Editing an antibody against a bacterial 4Fe-4S protein

The binder covers a surface of short helices and cysteine-rich loops on a bacterial 4Fe-4S dicluster domain-containing protein. All structures and binding effects here are computed, and none is measured.

Target: MLVIYPKWCKACGICYDLCPQGTLDSDDEGKVYIKYPETCTGCRICELHCPDFAILVTGEPRKAPKAPDK

Starting antibody Fv: VH: QVQLVQSGAEVKKPGSSVKVSCKASGGSSRFVYDSWVRQAPGQGLEWMGWIMELAGMDNYAQKFQGRVIITADESSNTAYMELNSLKSEDTAVYYCAKHSPRLAYDSSRYYAEWEAIWGQGTMVTVSS VL: DIVLTQTPLSLPVSLGDQASISCRSSQSSKDRRRTLYNHWYLQKPGQSPKLLIYKVSNRASGVPDRFSGSGSGTDFTLKISRVEAEDLGVYFCSQGYKFRDLTFGAGTKLELK

Predicted complex (target, then binder):
């Protein structure tokens, strides 16, 4: 579903700022990691906005759940 | 630079509907959120809802649930907000806002710099 | 629901003064599933709001460094080190999950005394 290449990641934070499901988070160096892999819907927003191609989305997207809790 | 241009002012009767447009032009920003905020005369800002079209997600403030529909047409770079069953208390200026991150670099690190672009506002007057 | 309380509601100043505006949230910014972020907007007379500070302390593009934001938990502050005429208007704090599900404070009017 998600593939991360940490060596390519420059710790800009765009991907985990964007993720609507909270799937991604930052490590101690600010680099992206997958915190909750089961929440990924495959929407590809993180891939589309990663300037370093450090994160890729594979497979078919899943239907998003109902609107998230406030 | 990118500008958001909204459709013109409207005068509506109670019980009717309004659909306000918001067109982005003049840039290449990849917007992530399309949101709508209104401001009644002499009052503060009130969030109405957002869409994240690429994620297939939306959410609406409870106050507007069932009365508001936010949509986007990527082919025309235009977002829309439709508010149904208008009441006099819906008289307000309606703003669209679009948000995007972009890569920035400072000293020795990369970071996300966020931009928020607002339309000029659309006055909707609901008179009984 | 999140309630944001801004103080003061009106802040008269002279040009060159320092200004400080507070925003208190009814909920802590630490939500286990999603992080609440505090933002600041400026609405000048006759204009639409503009993003000033996002995610507590980051200046938006083009915002002068005389503006700074700080805070954590429930208490957030916007400071202007030296007020200029172009800074006059109404300042709104807001909170949301990133830029989603926003709630706004009532506003603080920065005006000449």
């Amino acid at each position: 579903m998600l593939v991360i290449y940490p060596k390519w990641c420059k710790a800009c934070g765009i991907c985990y700022d964007l993720c609507p499901q909270g799937t991604l988070d930052s490590d101690d160096e600010g680099k992206v990691y997958i915190k909750y892999p089961e929440t990924c819907t495959g929407c590809r927003i993180c891939e589309l906005h990663c300037p370093d191609f450090a994160i890729l989305v594979t497979g078919e997207p899943r239907k998003a759940p109902k609107a998230p809790d406030k | 630079q990118v500008q958001l241009v909204q459709s013109g002012a409207e005068v509506k009767k109670p019980g009717s509907s309004v659909k306000v447009s918001c067109k982005a032009s003049g840039g290449s920003s990849r917007f992530v959120y399309d949101s709508w905020v209104r401001q009644a005369p002499g009052q503060g800002l009130e969030w109405m809802g957002w869409i994240m079209e690429l994620a297939g997600m939306d959410n609406y403030a409870q106050k507007f649930q069932g009365r508001v529909i936010i949509t986007a047409d990527e082919s025309s770079n235009t977002a829309y907000m439709e508010l149904n069953s208008l009441k006099s208390e819906d008289t307000a200026v309606y703003y669209c806002a679009k948000h995007s991150p972009r890569l920035a670099y400072d000293s020795s690190r990369y970071y996300a710099e966020w931009e928020a672009i607002w339309g000029q506002g659309t006055m909707v007057t609901v008179s009984s | 629901d999140i309630v944001l309380t801004q103080t003061p509601l009106s802040l008269p100043v002279s040009l060159g003064d320092q200004a400080s505006i507070s925003c208190r949230s009814s909920q802590s910014s630490k939500d286990r599933r999603r992080t609440l972020y505090n933002h600041w907007y400026l609405q000048k007379p006759g204009q639409s709001p503009k993003l000033l500070i996002y995610k507590v302390s980051n200046r938006a593009s083009g915002v002068p460094d005389r503006f700074s934001g700080s805070g954590s938990g429930t208490d957030f502050t916007l400071k202007i080190s030296r007020v200029e005429a172009e800074d006059l208007g109404v300042y709104f704090c807001s909170q949301g999950y990133k830029f989603r599900d926003l709630t706004f404070g009532a506003g603080t009017k920065l005006e000449l005394k």

Numbering is sequential along each chain. Binder residues are marked heavy or light; unmarked residues are the target's. Each variant is built on and compared with the reference, the best design so far, initially the starting antibody.

Problem. Heavy Ala55, in CDR-H2, rests against the target's Cys43. How does A55R affect recognition of the target?

Solution. Predicted recognition suffers, and the reference stays. The variant cannot be placed reliably, so its contacts are unknown. A long, charged side chain may fit poorly where a methyl group sits.

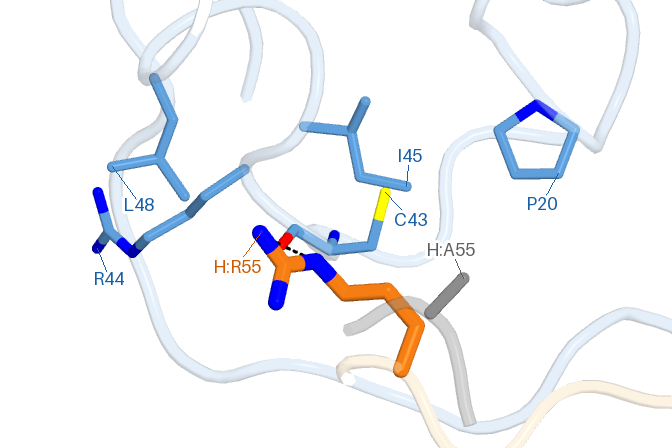
Heavy A55R with target Pro20, Cys43, Arg44, Ile45 and Leu48; in all close-ups the old side chain is gray, the new one orange and the target's residues blue. Throughout, dashed lines are the polar contacts of just the one model drawn; a bond that most other predictions lack is treated as absent in the text.

Problem. Heavy Arg30, in CDR-H1, grazes the target's Leu48 and His49. Is binding lower or higher after R30A?

Solution. Neither; predicted binding is essentially the same, and the edit is not kept. Alanine makes no lasting contact, suggesting that the arginine's glancing touch contributes little.

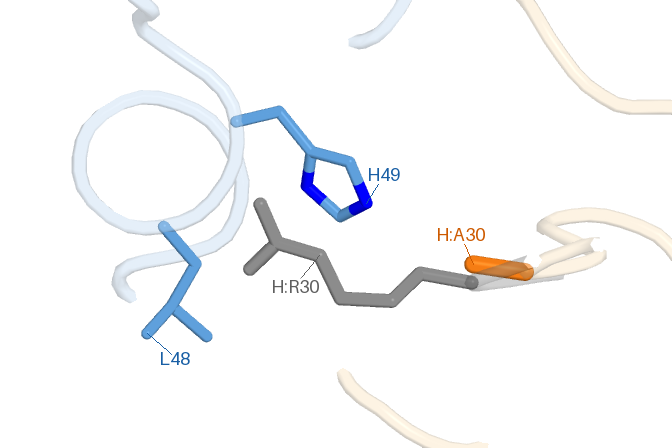
Heavy R30A with target Leu48 and His49.

Problem. Heavy Asp58, in CDR-H2, has no consistent contact with the target. What happens to binding with D58T?

Solution. It is predicted to be roughly unchanged, and the reference stays. The variant's pose is uncertain, however, so this is weak evidence that the charge is dispensable.

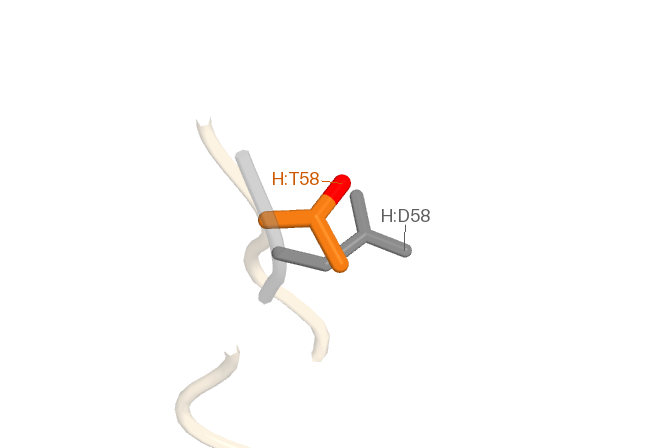
Heavy D58T, with no target residue near enough to draw.

Problem. Heavy Met57, in CDR-H2, lies against the target's Pro20. Would the M57S variant bind less well than the reference?

Solution. No, it is predicted to bind far better, and it becomes the reference. Serine still meets Pro20. Light Arg33 gains contact with Lys70 and light Arg100 hydrogen-bonds to the Asp17 backbone, while heavy Pro101 loses Leu18. The shorter side chain may let the antibody settle closer, benefiting even the other chain.

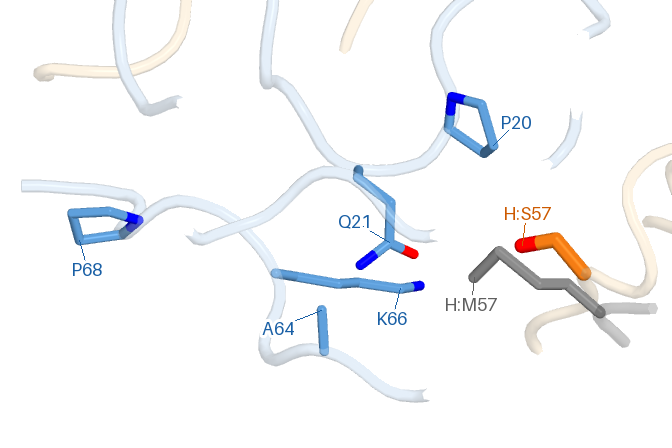
Heavy M57S with target Pro20, Gln21, Ala64, Lys66 and Pro68.

Problem. Heavy Leu103, in CDR-H3, contacts the target's Cys12 and Pro51. Does L103P disrupt association?

Solution. No, predicted association is about the same, and leucine stays. Proline keeps Pro51 and trades Cys12 for Ile14. Heavy Pro101 regains Leu18, and light Tyr37 hydrogen-bonds to Asp17. Either nonpolar side chain seems adequate for this patch.

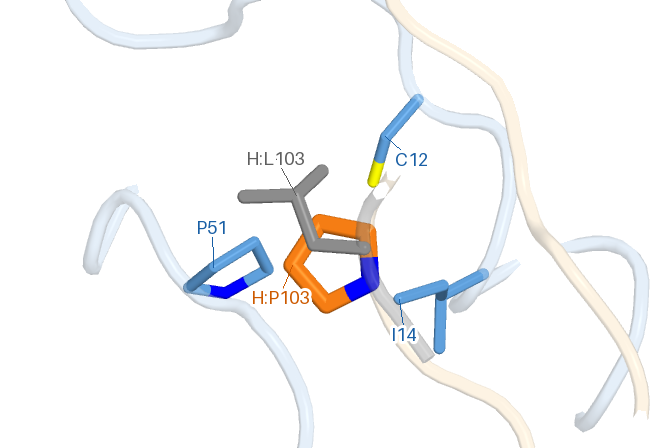
Heavy L103P with target Cys12, Ile14 and Pro51.

Problem. Heavy Leu54, in CDR-H2, skims the target's Cys43, Ile45 and Leu48. Say what L54F does to the interaction.

Solution. It greatly loosens the predicted interaction and is dropped. No dependable pose emerges to explain why. Although the neighbours are hydrophobic, there may be too little room for a rigid aromatic ring.

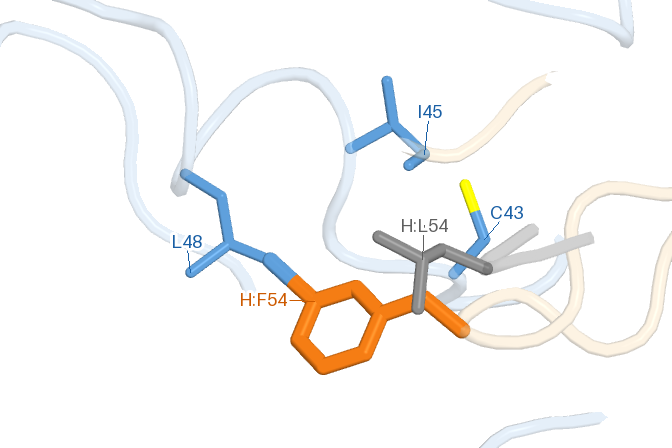
Heavy L54F with target Cys43, Ile45 and Leu48.

Problem. Light Arg32, in CDR-L1, lies against the target's Asp69 and forms a salt bridge with it. What is the effect of R32N on recognition?

Solution. Recognition is predicted to suffer, so arginine stays. Asparagine only brushes Tyr36, and light Arg33 loses its contact with Lys70. Shorter and neutral, asparagine cannot supply the charge pair, which probably helps hold the target's C-terminal tail.

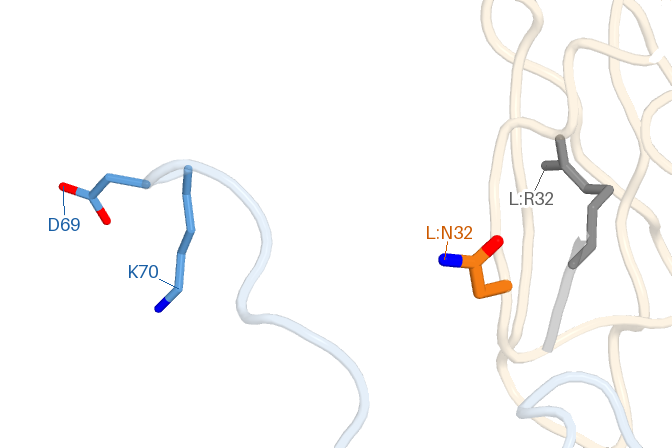
Light R32N with target Asp69 and Lys70.

Problem. Light Asp31, in CDR-L1, makes marginal contact with the target's Lys70. Is binding lower or higher after D31E?

Solution. Neither, according to the prediction, and the reference stands. Glutamate finds no stable partner, while heavy Met52 gains contact with Leu18. The length of this peripheral acid appears to matter little.

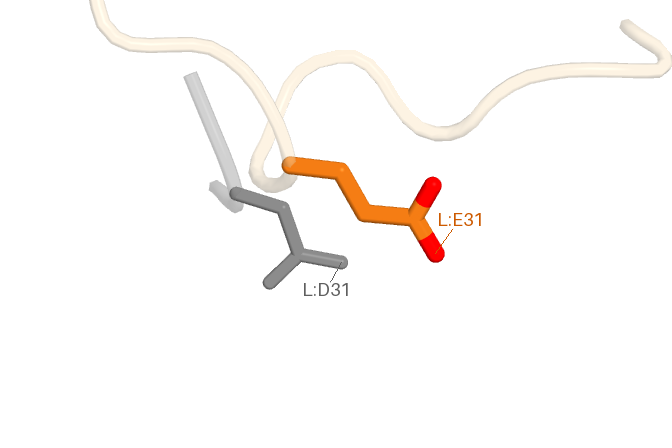
Light D31E, with no target residue within drawing range.

Problem. Light Lys55, in CDR-L2, forms a salt bridge with the target's Asp17. What happens to binding if we go with K55H?

Solution. Predicted binding gets much weaker, and lysine stays. Histidine makes no sustained contact. Heavy Trp114 loses both its hydrogen bond and its packing with Asp17, and light Arg32 loses its bridge to Asp69, though heavy Ala55 gains Pro20. Histidine is shorter and mostly uncharged at neutral pH, so it probably fails to secure an aspartate on which other contacts depend.

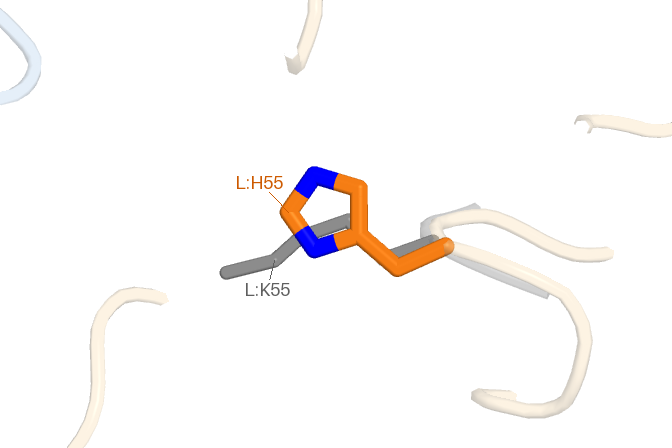
Light K55H, with the old binder laid onto the new pose and no target residue near enough to draw.

Problem. Light Tyr97, in CDR-L3, sits just within reach of the target's Tyr16, Cys19 and Gly22. Would the Y97F variant bind less well than the reference?

Solution. Yes, less well in the prediction, and it is set aside. Phenylalanine keeps no regular contact. The missing hydroxyl may provide useful reach or polarity, though such faint contacts do not establish the cause.

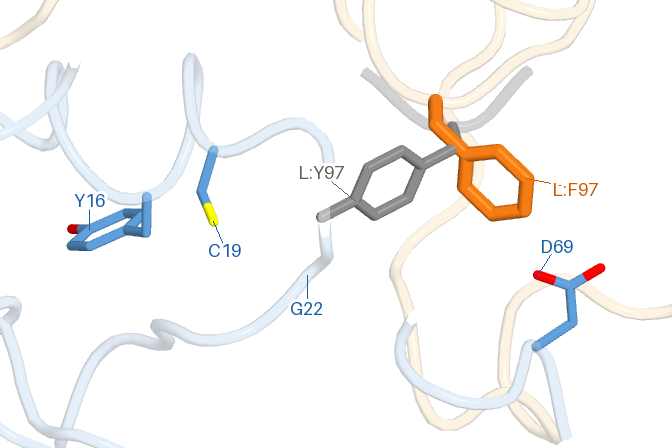
Light Y97F with target Tyr16, Cys19, Gly22 and Asp69.

Problem. Heavy Pro101, in CDR-H3, rests on the target's Ile14. Does P101V disrupt association?

Solution. No, association is predicted to be promoted, and this variant becomes the reference. Valine contacts both Ile14 and Leu18. These lie about a turn apart on one helix, and a branched hydrophobic side chain seems better shaped to span them.

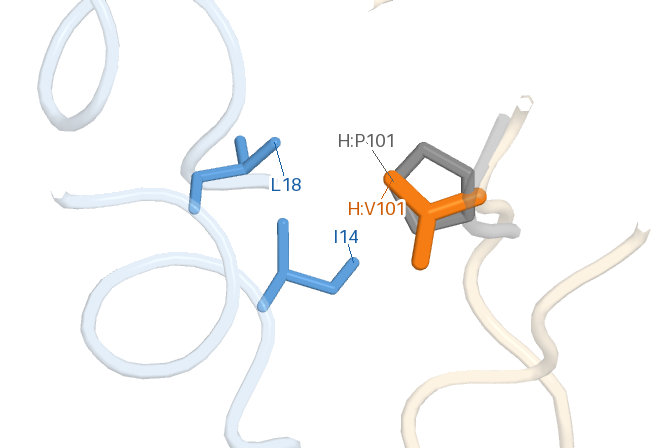
Heavy P101V with target Ile14 and Leu18.

Problem. Light Tyr97 still grazes the target's Tyr16, Cys19 and Gly22. Say what Y97R does to the interaction.

Solution. It loosens the modelled interaction, so tyrosine stays. Arginine merely skims Pro20, while light Arg33 gains contact with Tyr36. Since neither a bare ring nor a long polar side chain substitutes, the site may prefer ring and hydroxyl together.

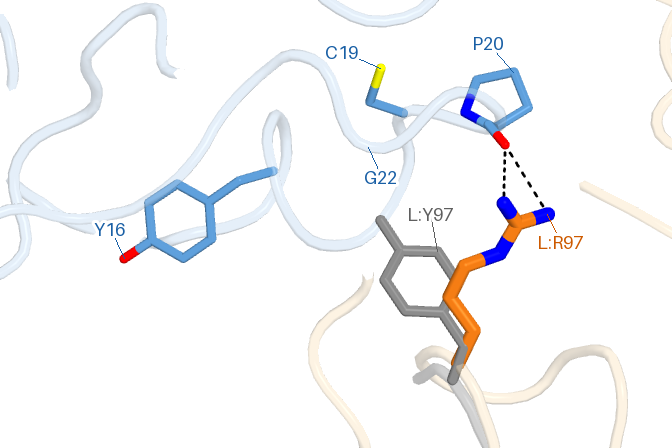
Light Y97R with target Tyr16, Cys19, Pro20 and Gly22.

Problem. Light Arg33, in CDR-L1, runs along the target's Pro68, Asp69 and Lys70. Its backbone hydrogen-bonds to that of Asp69, and it also bonds to the Lys70 backbone. How does R33N affect recognition?

Solution. Predicted recognition suffers, and the reference is unchanged. Asparagine has only a glancing contact with Tyr36. Light Arg34 loses Ala67 and Pro68, and light Arg100 loses a hydrogen bond to the Leu18 backbone. Asparagine could make the same main-chain bond, so its disappearance suggests that the long arginine side chain holds the tail in position.

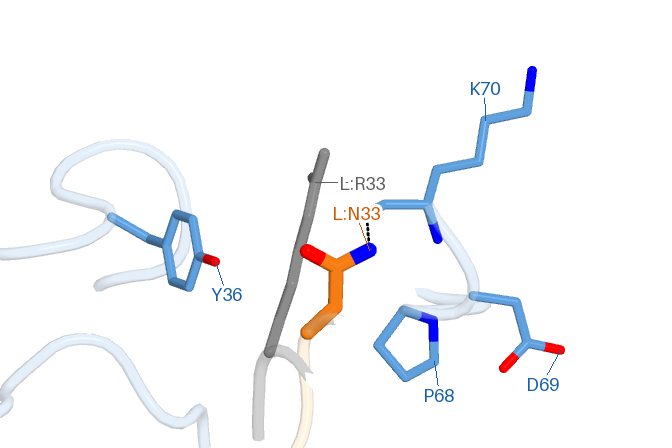
Light R33N with target Tyr36, Pro68, Asp69 and Lys70.

Problem. Heavy Ser57, in CDR-H2, sits against the target's Pro20. Is binding lower or higher after S57K?

Solution. It is predicted to be much lower, so serine stays. Lysine only brushes Pro20 and Gln21. Heavy Leu54 gains Ile45, heavy Leu103 gains Ile14 and light Lys98 bonds to the Asp17 backbone, but heavy Val32 loses His49, heavy Trp114 loses Leu18 and light Arg34 loses Ala67. With methionine and lysine both well behind serine, the likely lesson is that long side chains crowd this spot.

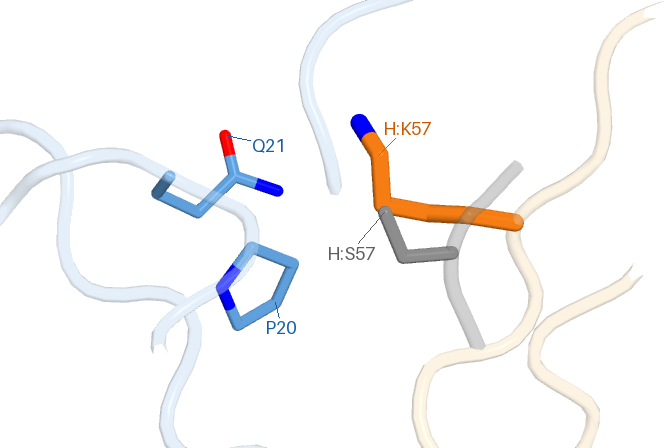
Heavy S57K with target Pro20 and Gln21.

Problem. Light Phe99, in CDR-L3, has no persistent contact with the target. What happens to binding with F99P?

Solution. Very little in the prediction, and the edit is not carried forward. Proline grazes Asp17. Heavy Met52 and heavy Ala55 gain Ile45 and light Tyr97 gains Asp69, while heavy Val32 loses His49. The ring seems dispensable, and the reshuffled contacts bring no clear benefit.

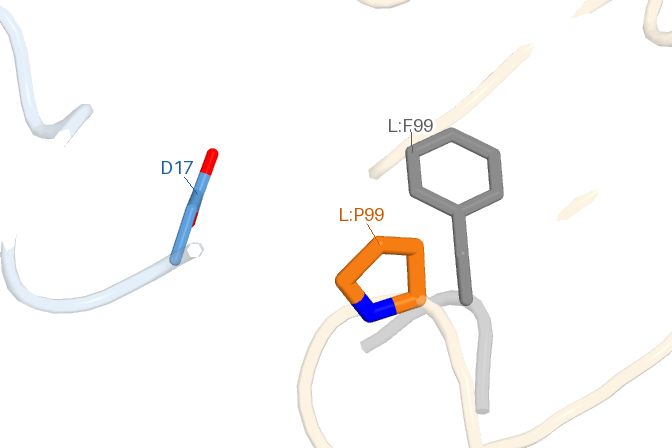
Light F99P with target Asp17.

Problem. Light Lys98, in CDR-L3, lies against the target's Asp17 and forms a salt bridge with it. Would the K98P variant bind less well than the reference?

Solution. No, it is expected to bind about as well, and the reference stays. Proline only skims Asp17 and Leu18, while heavy Met52 gains Ile45. This bridge may be redundant, given that light Lys55 also pairs with Asp17.

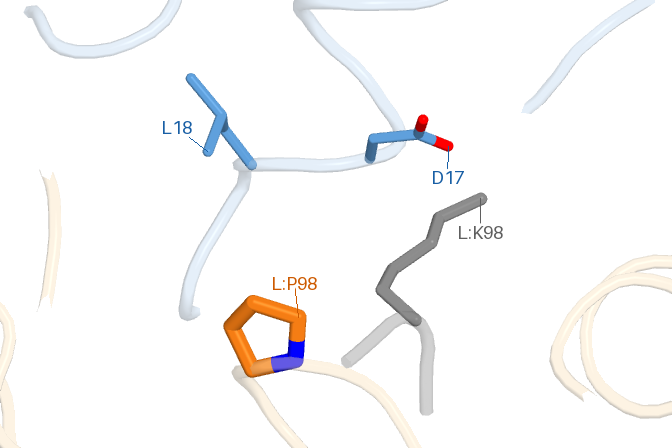
Light K98P with target Asp17 and Leu18, the old binder laid onto the new pose.

The best design overall carries heavy M57S+P101V. It is predicted to bind far better than the starting antibody, and its interface is modelled with confidence.

Final sequence: VH: QVQLVQSGAEVKKPGSSVKVSCKASGGSSRFVYDSWVRQAPGQGLEWMGWIMELAGSDNYAQKFQGRVIITADESSNTAYMELNSLKSEDTAVYYCAKHSVRLAYDSSRYYAEWEAIWGQGTMVTVSS VL: DIVLTQTPLSLPVSLGDQASISCRSSQSSKDRRRTLYNHWYLQKPGQSPKLLIYKVSNRASGVPDRFSGSGSGTDFTLKISRVEAEDLGVYFCSQGYKFRDLTFGAGTKLELK

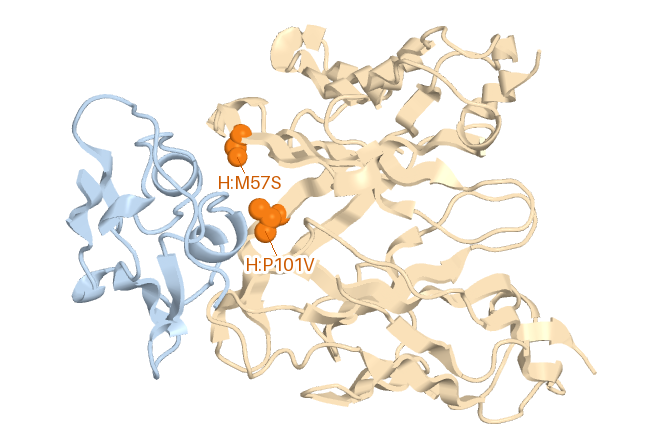
The final complex, with the target pale blue, the binder pale orange and the side chains that differ from the start as orange spheres.

The predictions favor hydrophobic cover for the target's Ile14 and Leu18, with valine preferred to proline at heavy 101, and a small side chain such as serine at heavy 57 against Pro20. For Asp17, they favor keeping light Lys55, whose salt bridge accompanies a hydrogen bond from heavy Trp114; the bridge from light Lys98 appears optional. At the target's tail they favor long, positive side chains, with light Arg32 pairing with Asp69 and light Arg33 lying along Pro68 to Lys70.

Other modelled contacts go untested: heavy Tyr110 and heavy Ala112 at Cys12, heavy Trp50 and heavy Met52 at Pro20, and light Arg100 along the backbone from Asp17 to Cys19. Heavy 103 accepts leucine or proline beside Pro51.

The predictions argue against added bulk at heavy 54, 55 and 57, against shorter, neutral replacements for light Arg32, Arg33 and Lys55, and against exchanging light Tyr97 for phenylalanine or arginine, faint though its contacts are.